A Minibinder for the Strand and Helix Surface of Acinetobacter TolA

The surface that the binder covers on Acinetobacter TolA joins exposed strands to a neighbouring lysine-rich helix, mixing charged side chains with aromatic and aliphatic ones. All structures and effects on binding described here are computed, and none has been tested by experiment.

The target sequence, possibly a single domain of TolA, is MAGSALTFASPADNSTATQIQPKKIAVSSENAPMATAKAYSAQDRREREQKVATAKRAATAEASHKSEVKRLASGAKTEIKHLILSHWEVPADSNEQKANARITLTSSGSIQSIAILDAPNRTFKNSIEKAIHSAAPFELPENPDARRESQVIYMSFHSK

The starting design, a 94-residue minibinder, is DDEFEEKIDIFYDIIYHFFDDEDAEYMKKLFEELLEEAQEEDDDDDDDGPSIEELIEALIAEMMKLKKNKPYPDDDEAAFIYNLLSSIVREAAQ

Structure prediction before any mutation:
Amino acid sequence: MAGSALTFASPADNSTATQIQPKKIAVSSENAPMATAKAYSAQDRREREQKVATAKRAATAEASHKSEVKRLASGAKTEIKHLILSHWEVPADSNEQKANARITLTSSGSIQSIAILDAPNRTFKNSIEKAIHSAAPFELPENPDARRESQVIYMSFHSK
Amino acid sequence: DDEFEEKIDIFYDIIYHFFDDEDAEYMKKLFEELLEEAQEEDDDDDDDGPSIEELIEALIAEMMKLKKNKPYPDDDEAAFIYNLLSSIVREAAQ
């Protein structure tokens, strides 16, 4: 059952084999069960740590990407709105009139559709349509997600 | 008529643009309840229950609760949403 050399000398001090090289389908018979079990435990721990680190990096990268997309899209939409308003010739006798507009753009920045809502009369509506058409086409971000976010513009027009 | 339906469609697009599907479905149901309430305006003299304005403000307040952690409307977009909702609901109440 327990030769003195077997129980003591071989399993305890096979530091050269134990530490470094448990790597076959079949392991060496003398230290194999203990070294294999230890190697599996350490491998499992490293694998779990790697999965956690990978998940954390992915979450951080996603947050960074969303923040950059928001920044780029917000800047582009602000520039588009400013450009449209700079082209808007406010109709005479339109004090305190308002309308809402939703503008959709192609991915190249051309006008796809214009919805003008609650304009009080056709003159006011036409002035807004003219402003939007005069300002087009628009520059959109190179980042594809920011580009898509910038392709729909919601803005209000208020005279005076 | 056609503009009224267009406004409703745009409001649904906005809800799904700014909210995930679950919150968007919830907001859609609240909006539809508001529309139904506005359309039931039956001539009472009605200082009963909440005014249309109070209902609009309650819906906006609920939207603001749900939008944390999302890329959210800027001040101009928020003004658009408020004006659109007010326009829809007032038209429904006629």

Each step makes replacements in the template, the best design so far. The binder approaches mainly with its first and fourth helices and the loop preceding the fourth. In the starting model, its first helix crosses the target's Arg102, Leu117 and Asp118, while its fourth lies over the target's Asn100 and Tyr154 and reaches Lys77 and Lys81.

The first step, D74Q, replaces a loop aspartate that forms a salt bridge with the target's Lys81. Predicted binding is weaker. The glutamine only grazes the target's Lys77, the binder shifts, and its Glu3 loses contact. Removing a negative charge beside these lysines is the likely cost.

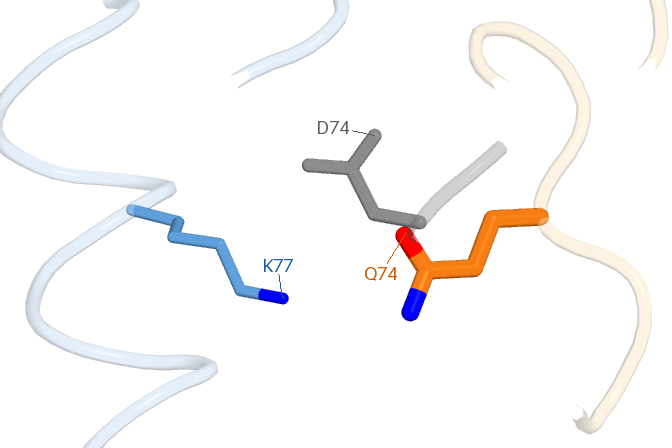
D74Q near the target's Lys77, with the old binder laid onto the new pose, the old side chain gray, the new one orange and target residues blue. The close-ups each come from a single predicted structure, whose polar contacts are dashed; the discussion ignores those that don't recur across predictions.

E3M alters a first-helix glutamate that rests against the target's Leu117 and hydrogen-bonds to the backbone of Asp118, despite their like charges. Predicted binding is about the same, and the template stays. The methionine finds no lasting partner, and the binder moves, losing its Lys7 contacts while its Asp76 gains contact with the target's Tyr154 and Met155. Gains and losses may cancel.

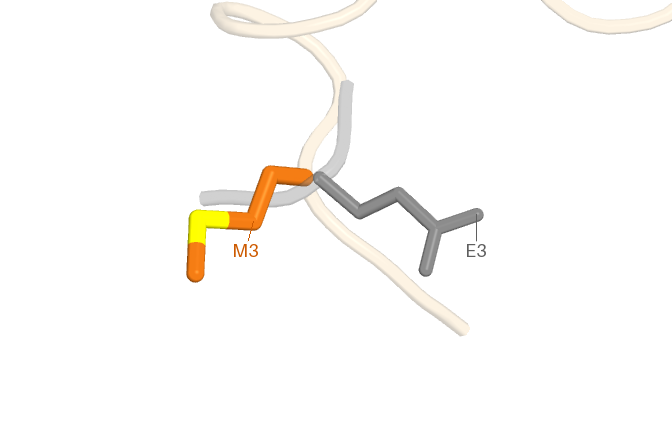
E3M, with the old binder laid onto the new pose and no target residue close enough to draw.

Next comes I10L/F80K/S87K. The binder's Ile10 lies against the target's Arg102 and Leu117, its Phe80 covers Asn100, Ala101 and Tyr154, and its Ser87 hydrogen-bonds to Asp118. The variant comes out far behind in the prediction, and no reliable complex emerges. Putting a charge on the largely nonpolar patch beneath Phe80 is a plausible cause, but the replacements cannot be separated.

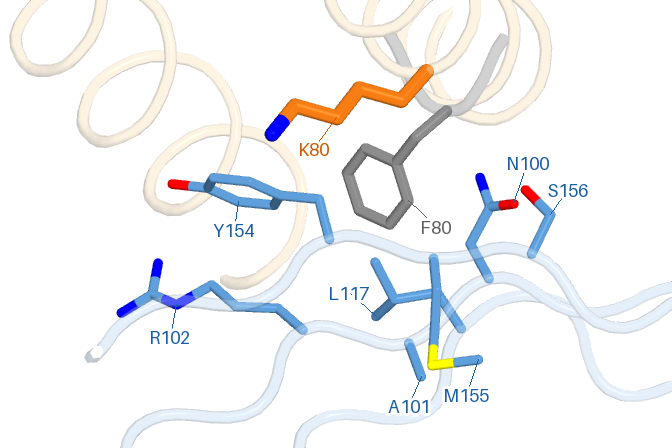
F80K laid onto the earlier design's pose, near the target's Asn100, Ala101 and Tyr154.

F4Y adds a hydroxyl to a first-helix residue with no persistent target contact. The prediction is essentially unchanged, so the template stands. The tyrosine also stays clear of TolA.

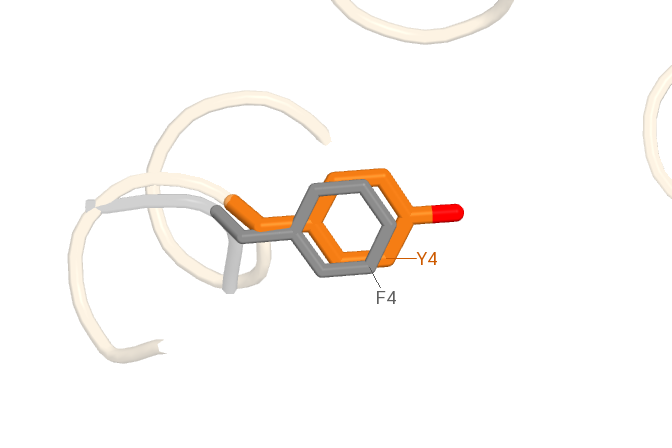
F4Y, with no target residue near enough to show.

H17R/D74Q/F80M changes a first-helix histidine that brushes the target's Glu149, along with the aspartate paired with Lys81 and the phenylalanine over the strands. The combination is predicted to impair binding greatly. Arg17 lies against the target's Val152 and Tyr154, Gln74 hydrogen-bonds to the target's Ser74, and Met80 meets Asn100, Tyr154 and Met155. D74Q was already unfavorable alone, and trading a flat ring for flexible methionine may add to the loss.

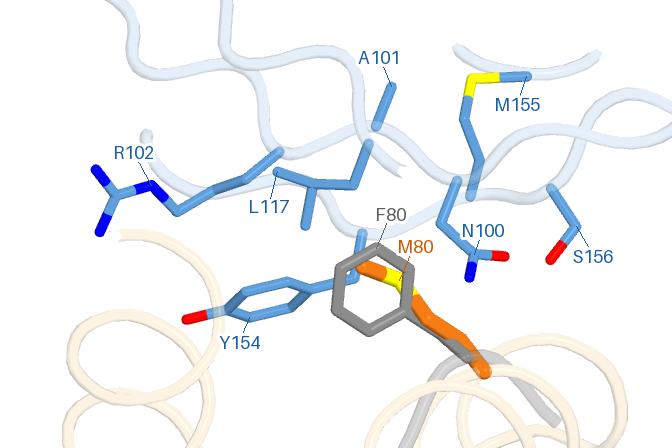
F80M among target residues including Asn100, Tyr154 and Met155.

In K7A/L84F, the first-helix lysine being replaced leans on the target's Leu117 and forms a salt bridge with Asp118, while the fourth-helix leucine lightly touches Asn100 and Leu117. Predicted binding is much weaker. The binder cannot be placed with confidence, which could reflect the lost charge pair, crowding by the new ring, or both.

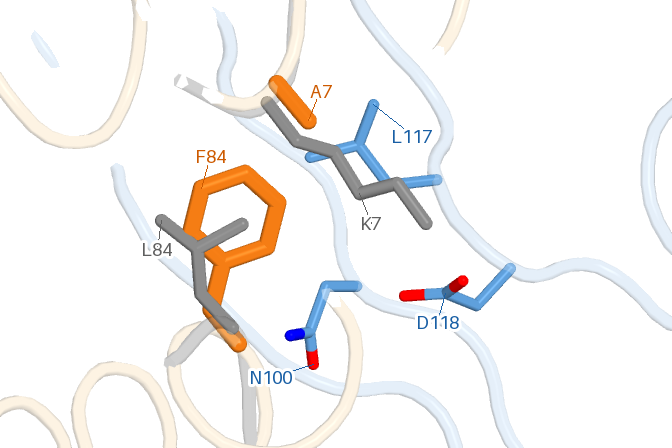
K7A/L84F laid onto the earlier design's pose, beside the target's Asn100, Leu117 and Asp118.

L84Y changes that lightly touching leucine alone. It falls far behind in the prediction. The tyrosine presses against the target's Leu117, but the binder's Glu3 loses its contacts. Since Glu3 proved replaceable, the larger problem may be that a bulky ring disturbs how the helices sit together on the target.

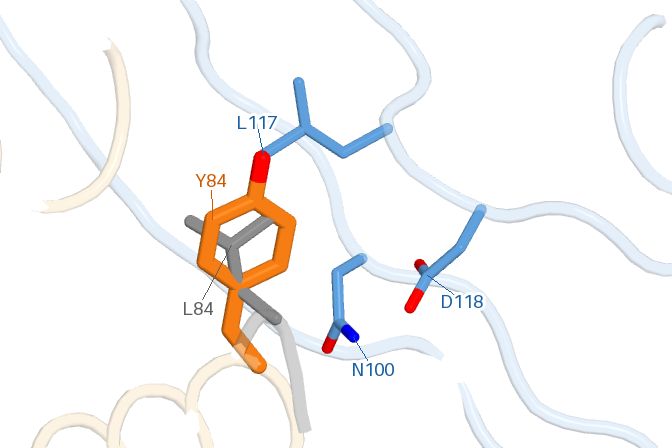
L84Y with the target's Asn100, Leu117 and Asp118.

I14A/E77D shortens two binder side chains that both touch the target's Tyr154, with the glutamate also forming a salt bridge to the target's Lys77. The pair is predicted to improve binding and enters the template. Ala14 still touches Tyr154, while Asp77 pairs with the target's Lys81, which the binder's Asp76 releases. The binder's His17 now settles against the target's Glu149 and Tyr154. Smaller side chains may allow a closer fit around the tyrosine, though neither replacement can be credited alone.

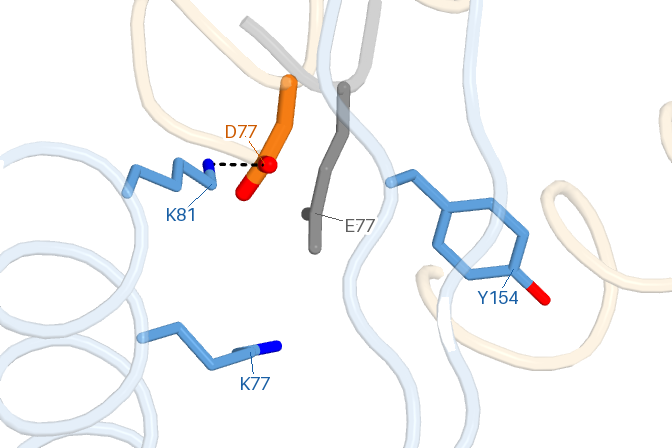
E77D with the target's Lys77, Lys81 and Tyr154.

F18R replaces a first-helix phenylalanine that rests on the target's Tyr154. Predicted binding weakens. The arginine makes no lasting contact, and a new hydrogen bond from the binder's Asp13 to Tyr154 does not compensate. The loss of contact between aromatic rings probably matters.

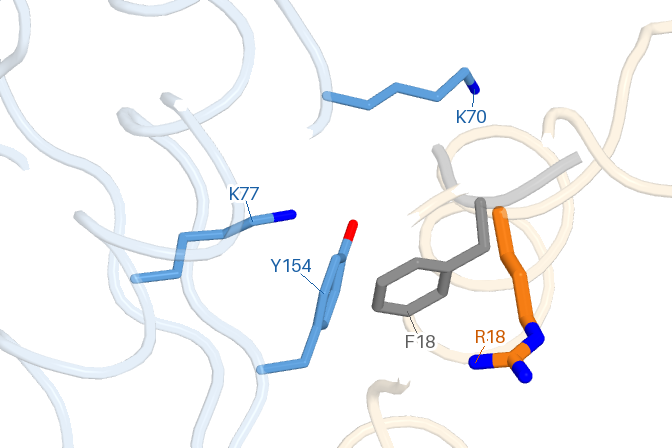
F18R near the target's Lys70, Lys77 and Tyr154.

A14V/N83Q/L84I involves the alanine against the target's Tyr154, a fourth-helix asparagine hydrogen-bonded to Ser156, and the leucine skimming Asn100, Leu117 and Asp118. Predicted binding is far weaker. Val14 retains Tyr154 and Ile84 meets Asn100, but Gln83 only grazes its target neighbours. The lost hydrogen bond may contribute, as may valine and isoleucine, whose branching near the backbone suits helices less well.

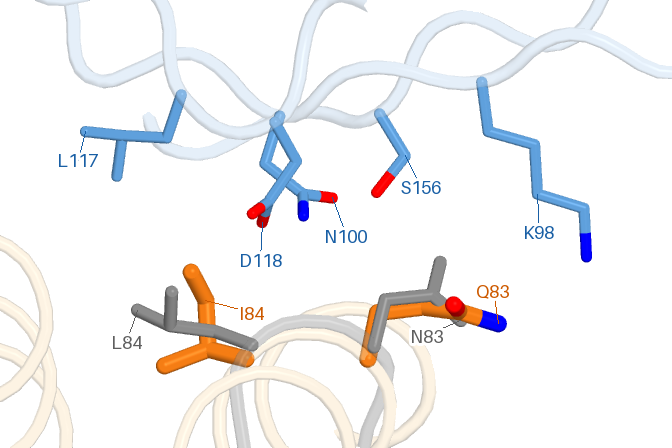
N83Q/L84I near the target's Lys98, Asn100, Leu117, Asp118 and Ser156.

L59F changes a third-helix residue with no regular contact with TolA. It comes out ahead in the prediction and is carried forward. The phenylalanine also stays off the target, so contacts do not explain the gain; better packing within the binder is one possibility.

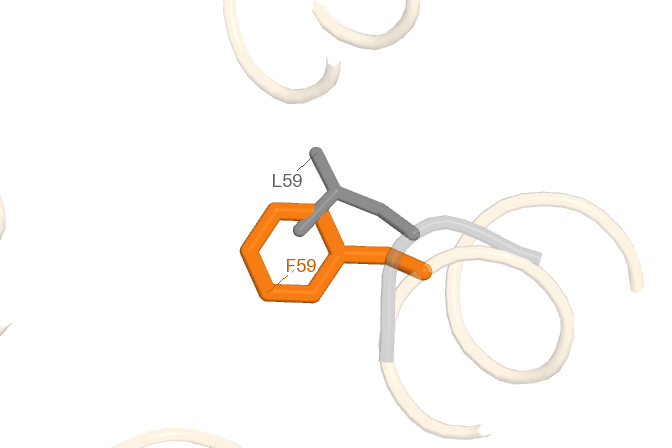
L59F, with no target residue within drawing distance.

E33Y/Y72F pairs a second-helix position away from the interface with a loop tyrosine that lies along the target's Lys70, Ser74 and Glu149 and hydrogen-bonds to Lys77 and Glu149. The variant is about level in the prediction and is not kept. Tyr33 stays off the target, and Phe72 only brushes Lys70. The lost hydrogen bonds may be worth little, or the other replacement may offset them.

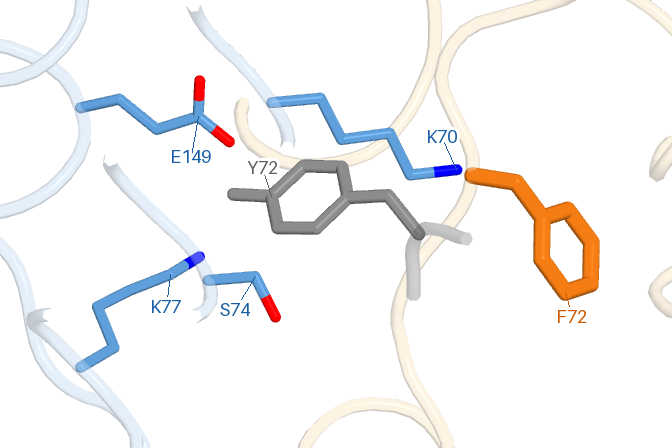
Y72F with the target's Lys70, Ser74, Lys77 and Glu149.

D13E/F80I/L84T alters the first-helix aspartate bridged to the target's Arg102, the phenylalanine now covering Asn100, Tyr154 and Met155, and the leucine near Leu117. The set is predicted to impair binding severely. No dependable pose results. Although the charge is preserved, the fourth helix gives up nonpolar surface, which may loosen its fit on the strands.

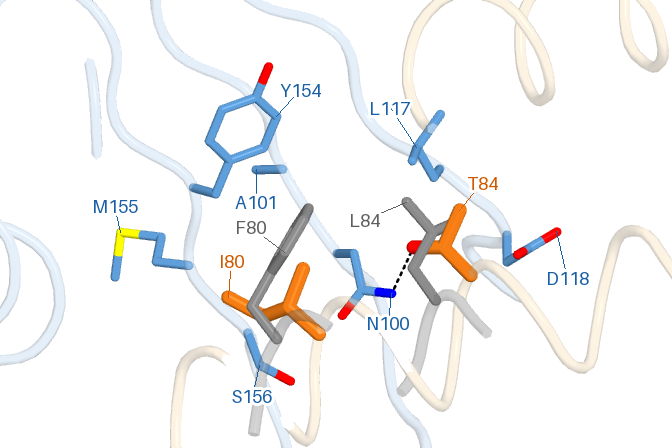
F80I/L84T near target residues including Asn100, Leu117, Tyr154 and Met155.

D1S/D44E/E53K changes the binder's first residue, a loop and the third helix, none at a position in sustained contact with TolA. Predicted binding holds steady, and the template is retained. The new side chains likewise remain outside the interface.

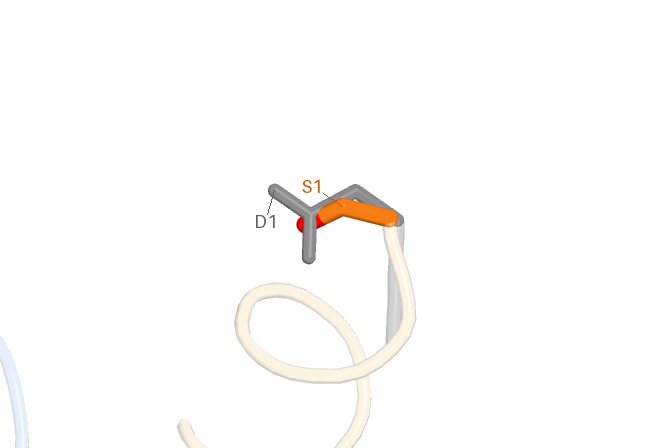
D1S, with no target residue close enough to appear.

E33Y/I60S/D76S combines two positions off the interface, in the second and third helices, with a fourth-helix aspartate that now only skims the target's Lys81. Predicted binding is stronger, and all three replacements join the template. Ser76 hydrogen-bonds to Lys81, while Tyr33 and Ser60 make no lasting target contact. A neutral partner may suit a lysine already served by the binder's Asp74 and Asp77, but the serine's contribution is not isolated.

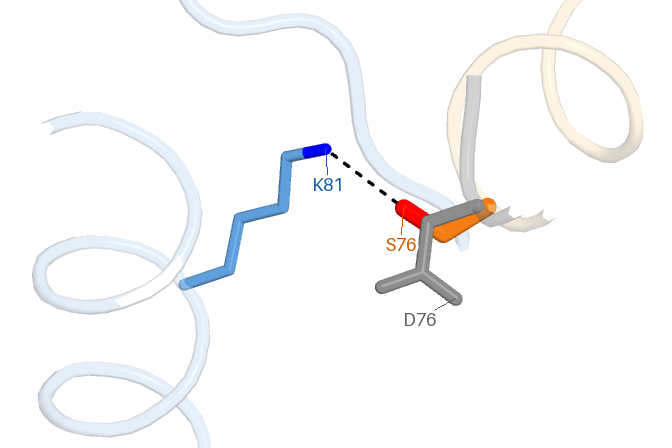
D76S beside the target's Lys81.

F18M/D77Y replaces the ring against the target's Tyr154 and an aspartate bridged to Lys81. The variant ends up far behind in the prediction. Met18 makes no stable contact, and Tyr77 lies against the target's Lys77, Lys81 and Tyr154 without a charge to pair. The binder's Glu3, Ile10 and His17 each lose some contact, suggesting that the bulky tyrosine disturbs the fit, while the missing phenylalanine may also cost.

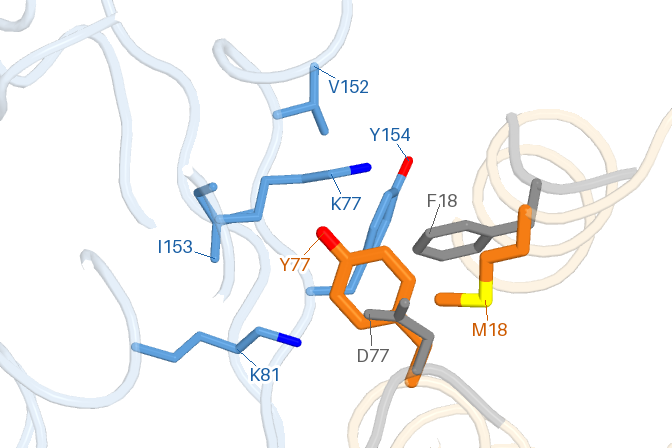
F18M/D77Y near the target's Lys77, Lys81, Val152 and Tyr154.

K7L/N83S changes the lysine that meets the target's Leu117 and Asp118, and the asparagine bonded to Ser156. Predicted binding is much weaker. Leu7 keeps the Leu117 contact without the salt bridge, Ser83 hydrogen-bonds to the target's Asn100 instead, and the binder's Glu3 disengages. Either replacement could be responsible.

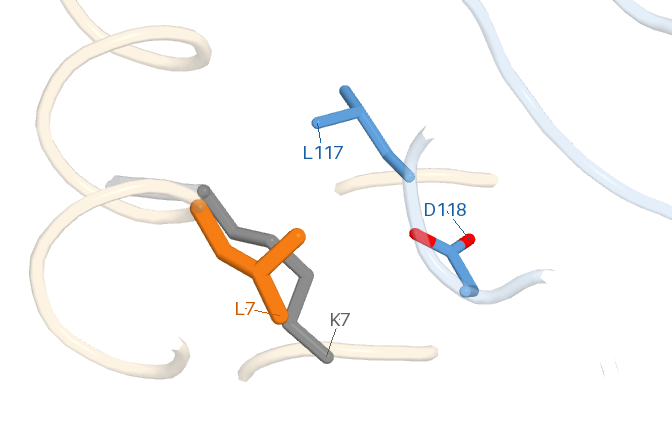
K7L from the paired replacement, beside the target's Leu117 and Asp118.

K7L is then made alone, replacing the same bridging lysine. It is predicted to impair binding sharply. Again the leucine touches the target's Leu117 and the binder's Glu3 lets go, so this replacement suffices for a large loss. Lysine may both attract the target's Asp118 and offset its repulsion of Glu3. That would fit E3M, where the bridge vanished at no net cost when the glutamate was also absent.

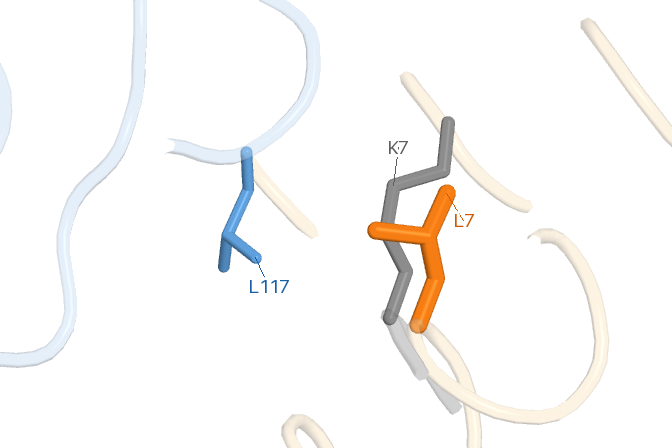
K7L near the target's Leu117, with the old binder laid onto the new pose.

The best design carries I14A/E33Y/L59F/I60S/D76S/E77D. Its interface is modelled with confidence, and its predicted binding is far stronger than that of the starting design.

Its sequence is DDEFEEKIDIFYDAIYHFFDDEDAEYMKKLFEYLLEEAQEEDDDDDDDGPSIEELIEAFSAEMMKLKKNKPYPDDSDAAFIYNLLSSIVREAAQ

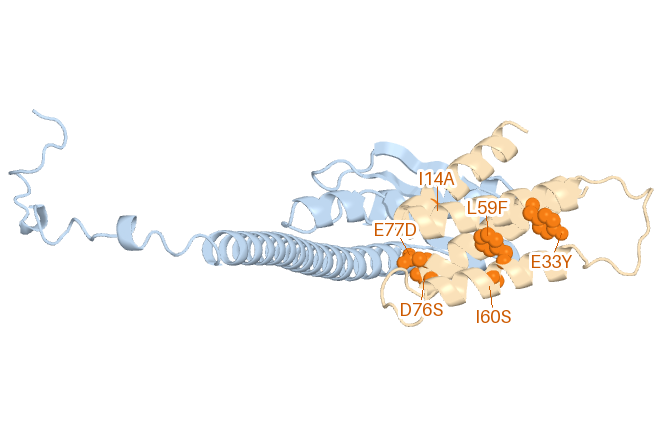
The whole final complex, with the target pale blue, the binder pale orange and side chains that differ from the start as orange spheres.

On this surface, the predictions favor a close nonpolar fit around the target's Tyr154, bordered by complementary charges. Single replacements support keeping the binder's Lys7 opposite the target's Asp118, an acid at binder position 74 opposite Lys81, phenylalanine at 18 against Tyr154, and leucine rather than a bulky ring at 84. Grouped replacements suggest, less firmly, a small residue at 14, serine at 76 and aspartate at 77 near the target's Lys81, phenylalanine at 80 over the strands, and asparagine at 83 facing Ser156. The binder's Ile10, Asp13, His17 and Ser87 complete the modelled interface but were never varied alone. Positions 3, 4 and 72 appear more tolerant, and phenylalanine at 59 is favored without touching TolA. The predictions argue against neutralizing binder positions 7 or 74, giving up the rings at 18 or 80, and adding bulk at 77 or 84, even when the larger side chain touches more of the target.